# Fitting a nanobody to a helix-turn-helix regulator

The site on this bacterial helix-turn-helix transcriptional regulator poses a mixed chemical problem. Arginines and polar amides lie beside valine, proline and aromatic side chains, so a binder must cover nonpolar surface while finding partners for the charged and polar groups it shields from water.

Target sequence: MKSNISGCSVEEAMRLLGGRWRLLIASYLIDGPRRFNDLRRDMPGISQRSLTLDLRALEEAGLVKRTVYPTAPVKVEYELTPDGERLKPVVEVMKEFGLWVKGKAPD

Starting nanobody: QVQLVESGGGLVQAGGSLRLSCAASGFAVSEADLYWYRQAPGKEREWVAAILELDLTIEYADSVKGRFTISRDNAKNTVYLQMNSLKPEDTAVYYCYVDYDKPYWGQGTQVTVSA

In silico complex, binder last:
Amino acid sequence: MKSNISGCSVEEAMRLLGGRWRLLIASYLIDGPRRFNDLRRDMPGISQRSLTLDLRALEEAGLVKRTVYPTAPVKVEYELTPDGERLKPVVEVMKEFGLWVKGKAPD
Amino acid sequence: QVQLVESGGGLVQAGGSLRLSCAASGFAVSEADLYWYRQAPGKEREWVAAILELDLTIEYADSVKGRFTISRDNAKNTVYLQMNSLKPEDTAVYYCYVDYDKPYWGQGTQVTVSA
């Protein structure tokens, strides 16, 4: 039973993946768990607030798992869940499109 | 230029309280992971407390849980360590540590707890 018009599935995806950073965050998690500040350093221009909010959104969507390790000092890691693994082919298609976009930039 | 200046240390009797401050400049404390460390004479520097991820993770070393509280004031750009029920083994130089674009250390403030 669908409640939406023909663009519904793209809109649903963008509700989870909207904004500048969420899919980029997922791309950095493809190869395994990452610490918060390692992700932040990999994405110049992202604020701590933006990264926190986007990771929380991905976690609430069930795509990312946050783990707190009781070490000294405490360590927090993020990784894709099994559902989040579905983002891998989405990241690949986005990378291909991004390469095309880069090729259009004037010298 | 990033700078961290600790203050609030001193001599206190066992069971007493102190509040340490770490005044930051060159960055906003809301953009960094914030830690307190301490180093007792003849010992290695050890972690005491942390605020990570906009307060999503606030954790303490087992030796200080329930007695110490880390906090921050974004308006004053300052990190605090409230130390209650102090013990002689808490005697150390206390350091503010910030993980921002790279790690930064303050110069430290001495806390001495007399029996």
């Amino acid at each position: 039973m669908k409640s939406n018009i023909s663009g519904c599935s793209v809109e649903e995806a963008m509700r989870l993946l909207g904004g500048r950073w969420r899919l980029l965050i997922a791309s950095y998690l493809i190869d395994g768990p990452r610490r918060f500040n390692d992700l932040r350093r990999d994405m110049p221009g992202i604020s701590q607030r933006s990264l926190t909010l986007d990771l929380r959104a991905l976690e609430e969507a069930g795509l990312v798992k946050r783990t707190v390790y009781p070490t000294a000092p405490v360590k927090v890691e993020y990784e894709l869940t099994p559902d989040g693994e579905r983002l891998k082919p989405v990241v690949e298609v986005m990378k291909e499109f991004g390469l095309w976009v880069k090729g259009k930039a004037p010298d | 230029q990033v700078q961290l200046v600790e203050s609030g240390g001193g001599l206190v009797q066992a069971g007493g309280s102190l509040r340490l401050s770490c005044a930051a400049s060159g960055f906003a404390v809301s953009e960094a992971d914030l830690y307190w460390y301490r180093q007792a004479p003849g010992k290695e520097r050890e972690w005491v407390a942390a605020i990570l991820e906009l307060d999503l993770t606030i954790e303490y070393a087992d030796s200080v849980k329930g007695r110490f509280t880390i906090s921050r004031d974004n308006a004053k750009n300052t990190v605090y360590l409230q130390m209650n029920s102090l013990k002689p083994e808490d005697t150390a130089v206390y350091y503010c540590y910030v993980d921002y674009d790279k790690p930064y250390w303050g110069q430290g403030t001495q806390v001495t707890v007399s029996a």

All structures and binding effects here come from calculation and have yet to be checked by experiment. Residues are numbered sequentially along each chain, not by an antibody scheme. Each step edits the binder and is compared with the running best.

## CDR2 and the neighboring loops

Step 1. What does L56→R do in CDR2?

Prediction: Affinity is higher, and the edit is kept. Leucine only grazes target T52 and R66, whereas arginine forms a salt bridge with target E59 and lies against target R56 and R66. These gains appear to outweigh the nearby like charges.

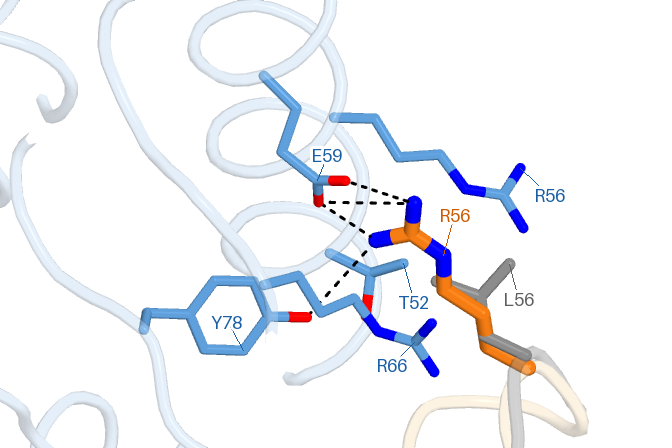
L56→R beside target R56, E59 and R66, with the old side chain gray, the new one orange and target residues blue. Each close-up shows one of several predicted models, with close polar atoms joined by dashes; only those that persist from model to model count as bonds in the text.

Step 2. How does Y35→L + L52→E fare, in CDR1 and CDR2?

Prediction: It is strongly disfavored, and no reliable pose emerges. Binder Y35 rests on target P73, and binder L52 brushes target V74 and V76. Losing the ring or placing charge beside valines could each be costly.

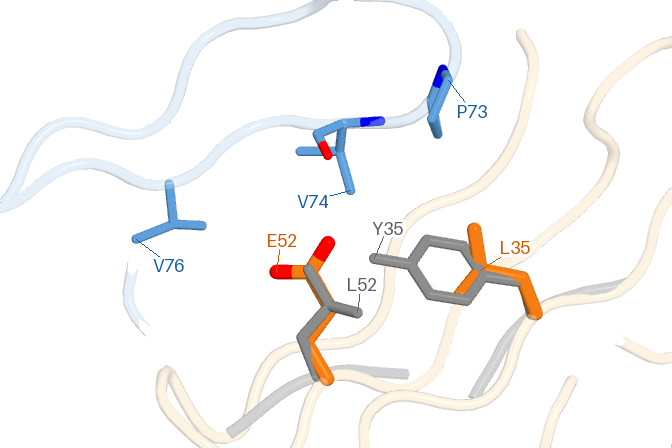
Y35→L + L52→E overlaid on the earlier pose, near target P73, V74 and V76.

Step 3. What follows from D33→E + D99→Q, in CDR1 and CDR3?

Prediction: The pair is advantageous and joins the running best. Binder position 33 trades hydrogen bonds to target N37 and Q48 for packing against N37. Position 99 gives up hydrogen bonds to target N37 and a salt bridge to target R41. Elsewhere, binder S30 gains a backbone hydrogen bond to target Q48, and binder L52 settles against target V74, which may compensate.

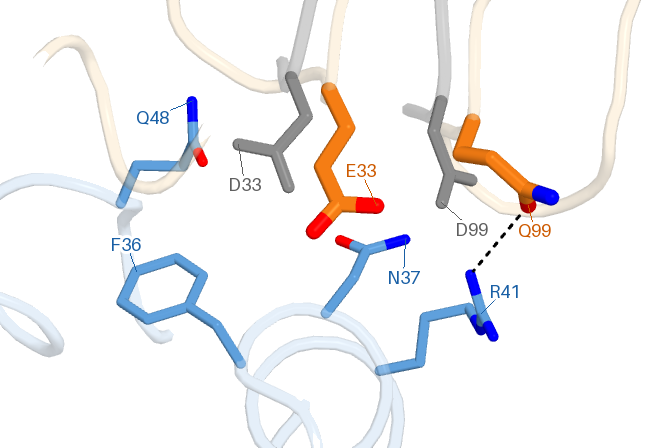
D33→E + D99→Q with target N37, R41 and Q48.

Step 4. What is the effect of Y35→G in CDR1?

Prediction: Computed affinity is much lower. Glycine cannot replace the ring's contact with target P73. Target R40 gains a salt bridge to binder E31 but loses its hydrogen bond to the binder Y100 backbone. Aromatic rings pack well against proline, and this one probably steadies the interface.

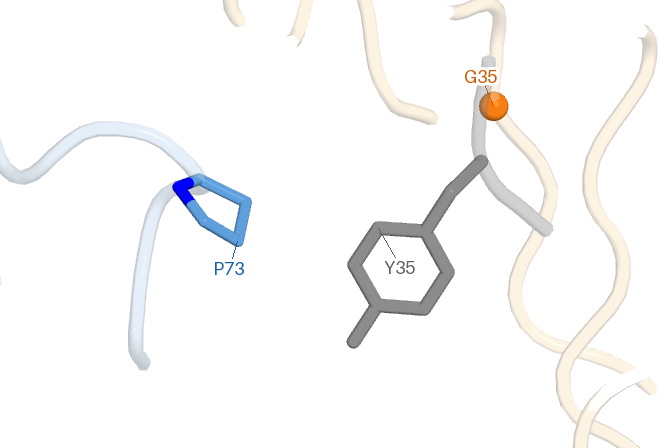
Y35→G beside target P73.

## The target's strands and helices

Step 5. How does CDR2 take E53→L + T57→I?

Prediction: The pair is very damaging, leaving the binder's placement uncertain. Binder E53 forms a salt bridge with target R66 and a hydrogen bond with target Y78, while binder T57 hydrogen-bonds to the same arginine. Hydrocarbon side chains can supply none of these bonds.

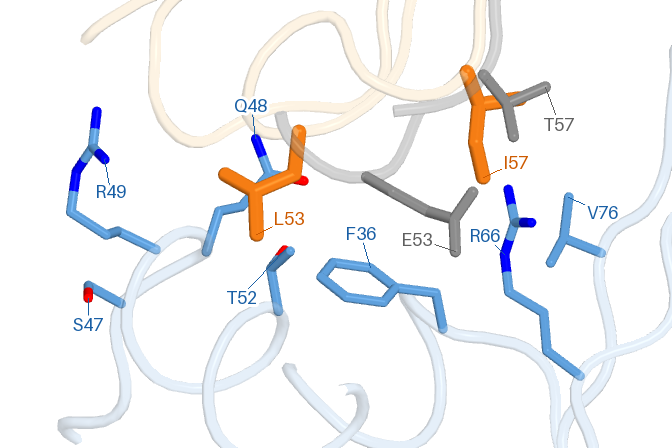
E53→L + T57→I overlaid on the earlier pose, near target F36, R66 and V76.

Step 6. What does A32→I do in CDR1?

Prediction: It is disfavored. Alanine has only glancing contact with target Q48, and isoleucine adds similarly faint contacts with target N37 and R40. Meanwhile binder E33, L54 and Y100 lose interactions with target N37, R49 and R40, respectively, suggesting that the bulk displaces its neighbors.

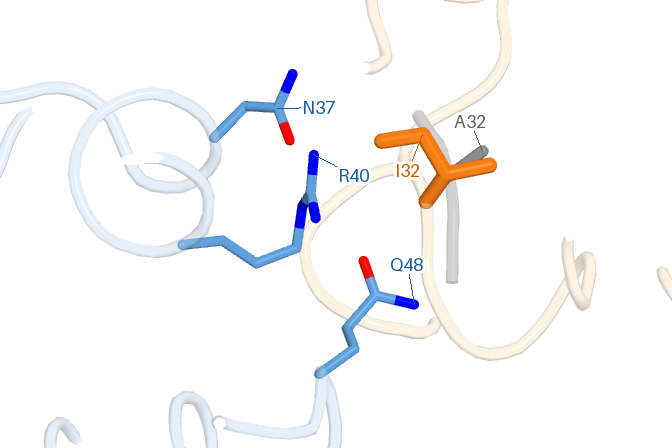
A32→I with target N37, R40 and Q48.

Step 7. What comes of E53→V + T57→L in CDR2?

Prediction: Modelled affinity is much lower, with no dependable pose. The original side chains touch nonpolar target residues, including V76, but also bond to target R66. Nonpolar character alone seems insufficient here.

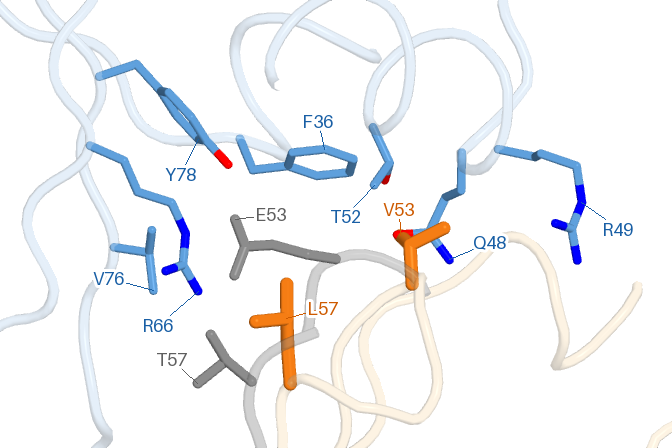
E53→V + T57→L overlaid on the earlier pose, near target R66, V76 and Y78.

Step 8. How does Y100→F fare in CDR3?

Prediction: It is damaging. The backbone hydrogen bond to target R40 disappears, and phenylalanine merely skims target R41. Binder L52 loses its packing with target V74, although binder E33 gains a hydrogen bond to target N37. Because the lost bond involves backbone, the hydroxyl's role is probably indirect.

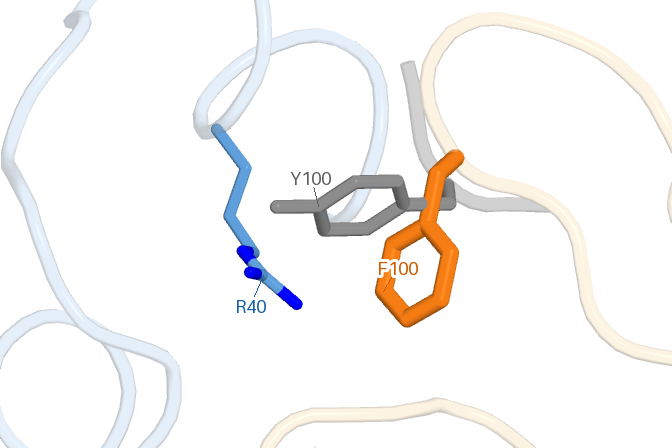
Y100→F beside target R40.

Step 9. What happens with E31→L + E53→I, in CDR1 and CDR2?

Prediction: The calculation strongly disfavors it and cannot place the binder reliably. Binder E31 lies against target S47 and hydrogen-bonds to the target Q48 backbone. Its carboxylate is removed along with the one serving target R66 and Y78, so the two effects cannot be separated.

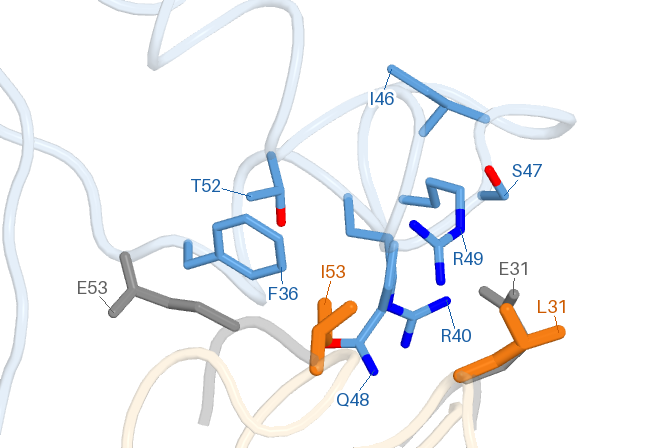
E31→L + E53→I overlaid on the earlier pose, near target F36, S47 and Q48.

Step 10. What about S30→Q + E53→S, in the same loops?

Prediction: This is very damaging, and the pose is unresolved. Binder S30 bonds to target Q48 through backbone, which glutamine could in principle preserve. Serine at binder position 53 is polar but lacks glutamate's reach and charge.

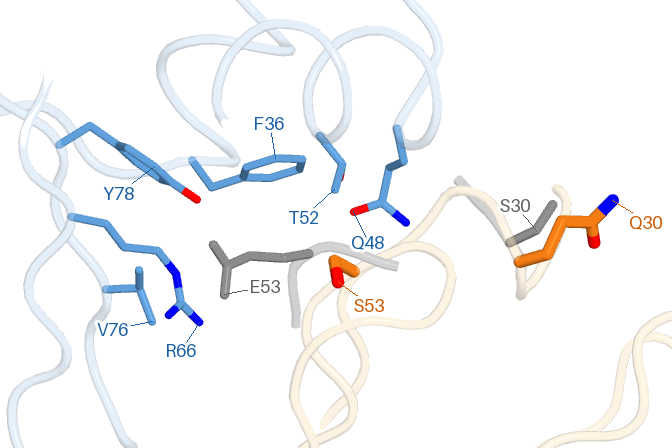
S30→Q + E53→S overlaid on the earlier pose, near target Q48, R66 and Y78.

Step 11. What does E53→S do alone?

Prediction: Expected affinity is much lower, again without a trustworthy pose. This isolates binder E53, whose stem lies against target F36 and V76 while its tip engages target R66 and Y78. Its loss could account for the earlier paired results, though the partner edits may also hurt.

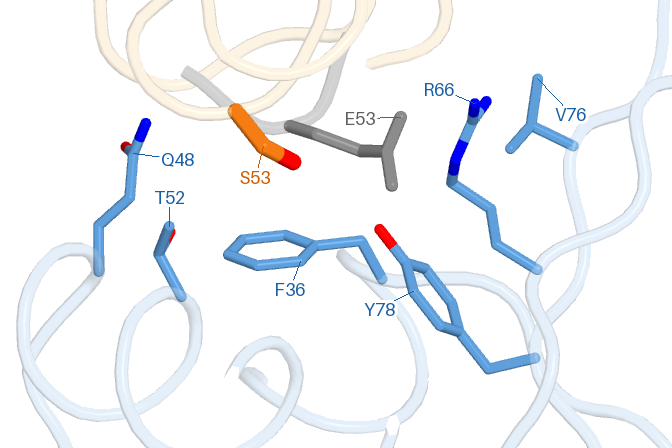
E53→S with target F36, R66, V76 and Y78.

## The target's proline loop and arginines

Step 12. How does CDR1 take Y35→W?

Prediction: It is strongly disfavored, and the model finds no convincing pose. Tryptophan is aromatic but may be too bulky for tyrosine's place against target P73. Together with the glycine result, this suggests a need for a particular size and shape.

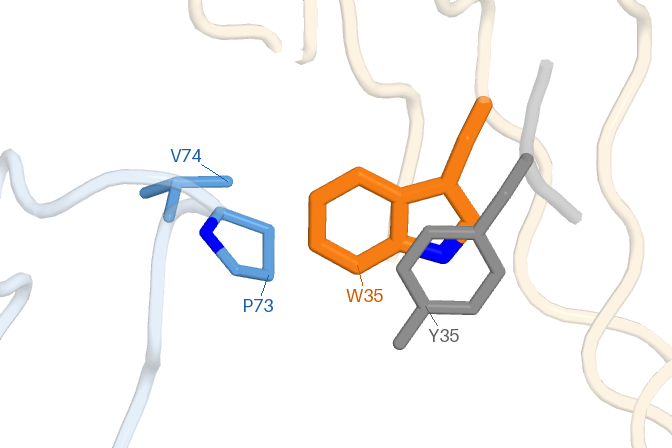
Y35→W beside target P73 and V74.

Step 13. What is the effect of R56→G in CDR2?

Prediction: The edit is very damaging, and the binding geometry is uncertain. In the running best, this arginine bridges to target E59 and hydrogen-bonds to target Y78. Glycine removes the side chain and may also loosen the loop.

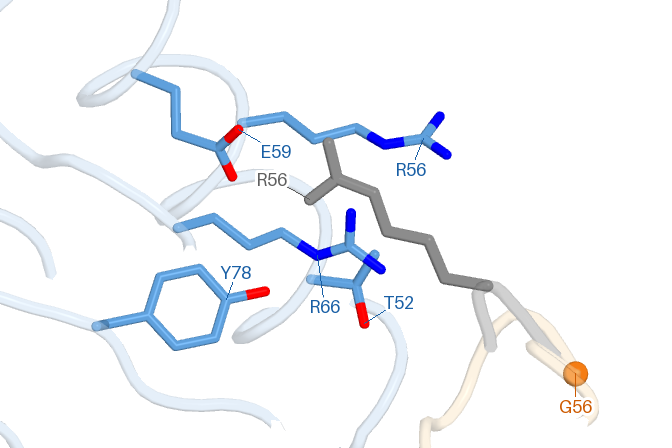
R56→G overlaid on the earlier pose, near target E59, R66 and Y78.

Step 14. What follows from L54→I in CDR2?

Prediction: Computed affinity is much lower. Leucine contacts target Q48 and R49 and makes a backbone hydrogen bond to Q48, whereas isoleucine keeps only the Q48 packing. Branching next to the backbone may fit this loop poorly.

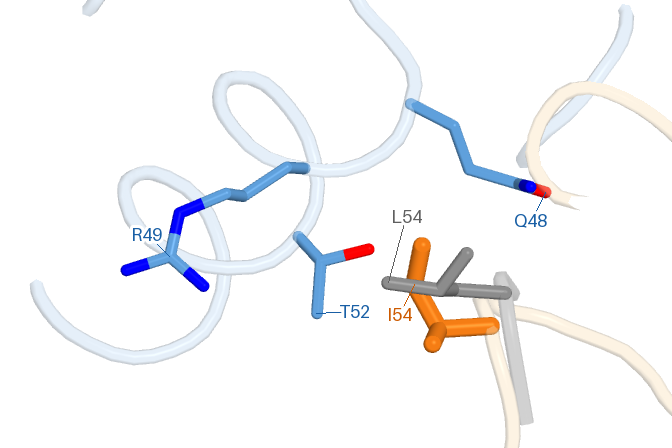
L54→I with target Q48, R49 and T52.

Step 15. How does Y35→N + R56→M fare, in CDR1 and CDR2?

Prediction: The calculation strongly disfavors it and yields no clear pose. Asparagine lacks a ring to set against target P73, and methionine lacks a charge to pair with target E59. Either loss could contribute.

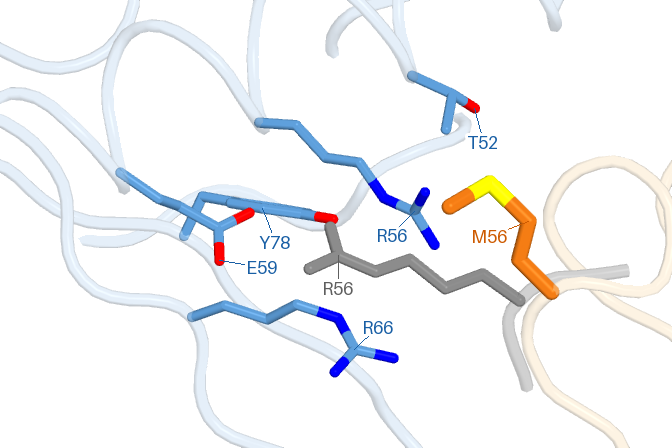
R56→M overlaid on the earlier pose, near target R56, E59 and R66.

Step 16. What does Q99→E do in CDR3?

Prediction: It is advantageous and enters the running best. Glutamine makes only marginal contact with target N37 and R41, while glutamate forms a salt bridge with target R35. Binder Y35 also gains a hydrogen bond to that arginine, and binder E33 reaches target F36. With size nearly unchanged, negative charge is the likely benefit.

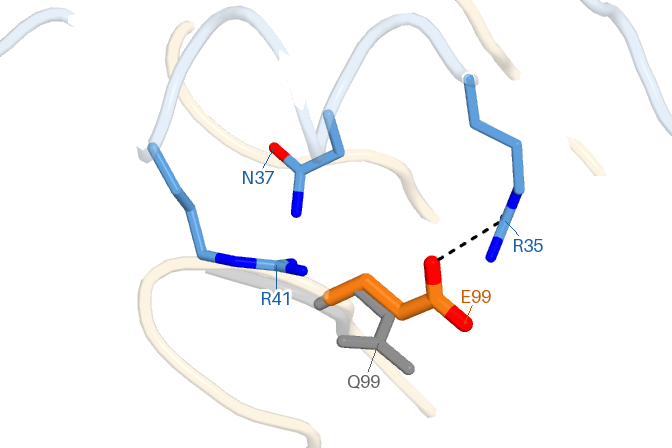
Q99→E with target R35, N37 and R41.

## Around target Q48 and V74

Step 17. What comes of S30→I in CDR1?

Prediction: It is tolerated, with about the same predicted affinity, and serine stays. Both residues hydrogen-bond to target Q48 through backbone, which plausibly explains the indifference.

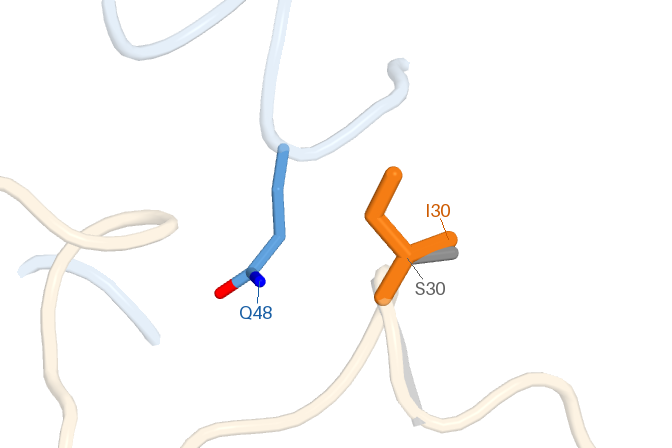
S30→I beside target Q48.

Step 18. How does CDR2 take L52→Y + T57→S?

Prediction: The pair is very damaging, and no pose is well supported. Binder L52 and T57 both cover target V74, with T57 also meeting target V76 and R66. Tyrosine may crowd this patch, while serine keeps a hydroxyl but loses a methyl group suited to the valines.

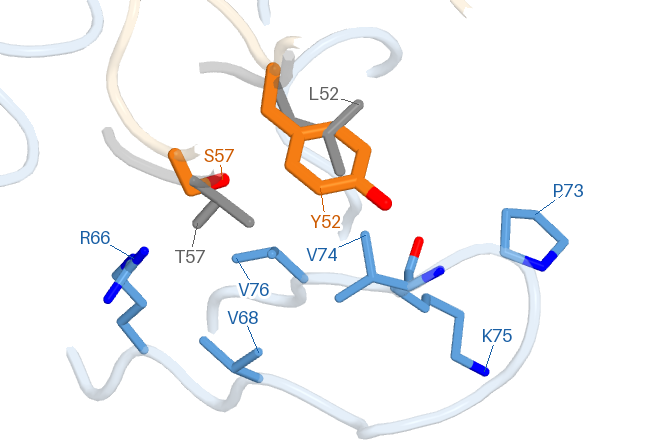
L52→Y + T57→S overlaid on the earlier pose, near target R66, V74 and V76.

Step 19. What happens with A28→T + L54→G, in CDR1 and CDR2?

Prediction: The pair is tolerated, changing little, and is not kept. Binder position 28 makes no lasting contact either way, and glycine gives up most of leucine's contact with target Q48 and R49. Target Q48 loses backbone bonds from binder S30 and A32 but gains one from binder E53, while binder E33 exchanges target F36 for a salt bridge to target R35. Glycine may allow a compensating rearrangement that isoleucine does not.

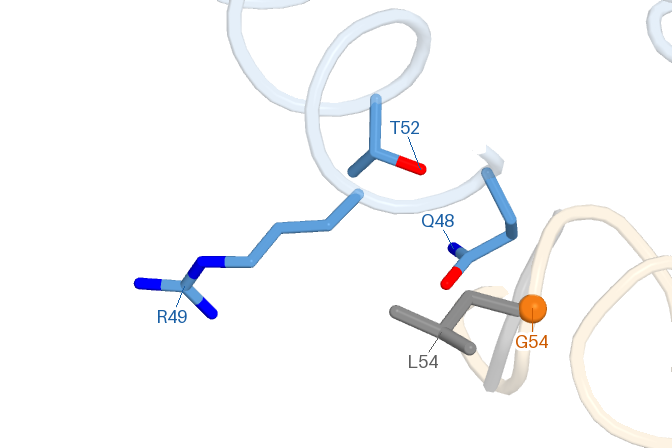
L54→G with target Q48, R49 and T52.

## The whole interface

The overall best carries D33→E + L56→R + D99→E, the last reached by way of glutamine. Its predicted affinity is much higher than the starting design's, and its interface is modelled with confidence.

Final nanobody: QVQLVESGGGLVQAGGSLRLSCAASGFAVSEAELYWYRQAPGKEREWVAAILELDRTIEYADSVKGRFTISRDNAKNTVYLQMNSLKPEDTAVYYCYVEYDKPYWGQGTQVTVSA

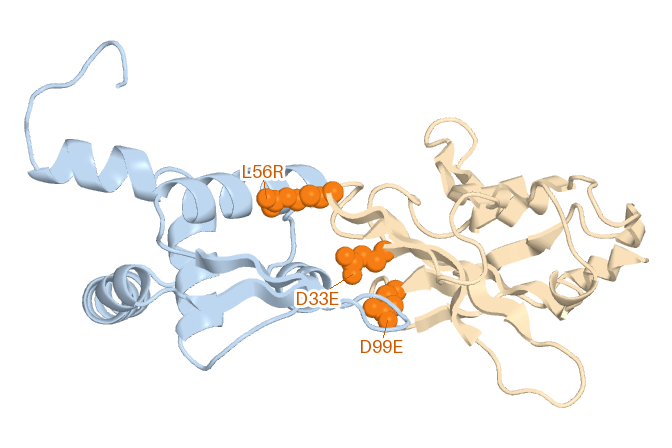
The final complex, with the target pale blue, the binder pale orange and side chains that differ from the start as orange spheres.

The predictions favor specific charge pairings: binder E53 with target R66, binder R56 with target E59, and binder E99 with target R35. They also favor tyrosine at binder position 35, against target P73, and at position 100, beside target R40. Binder W47 in the framework joins L52 and T57 in covering target V74, although W47 is untested and the other two are edited only in pairs.

Binder position 30, which bonds through backbone, accepts serine or isoleucine. The calculations argue against removing the charges at binder positions 53 and 56, shrinking or enlarging the ring at 35, dropping the hydroxyl at 100, or placing isoleucine at 32 or 54.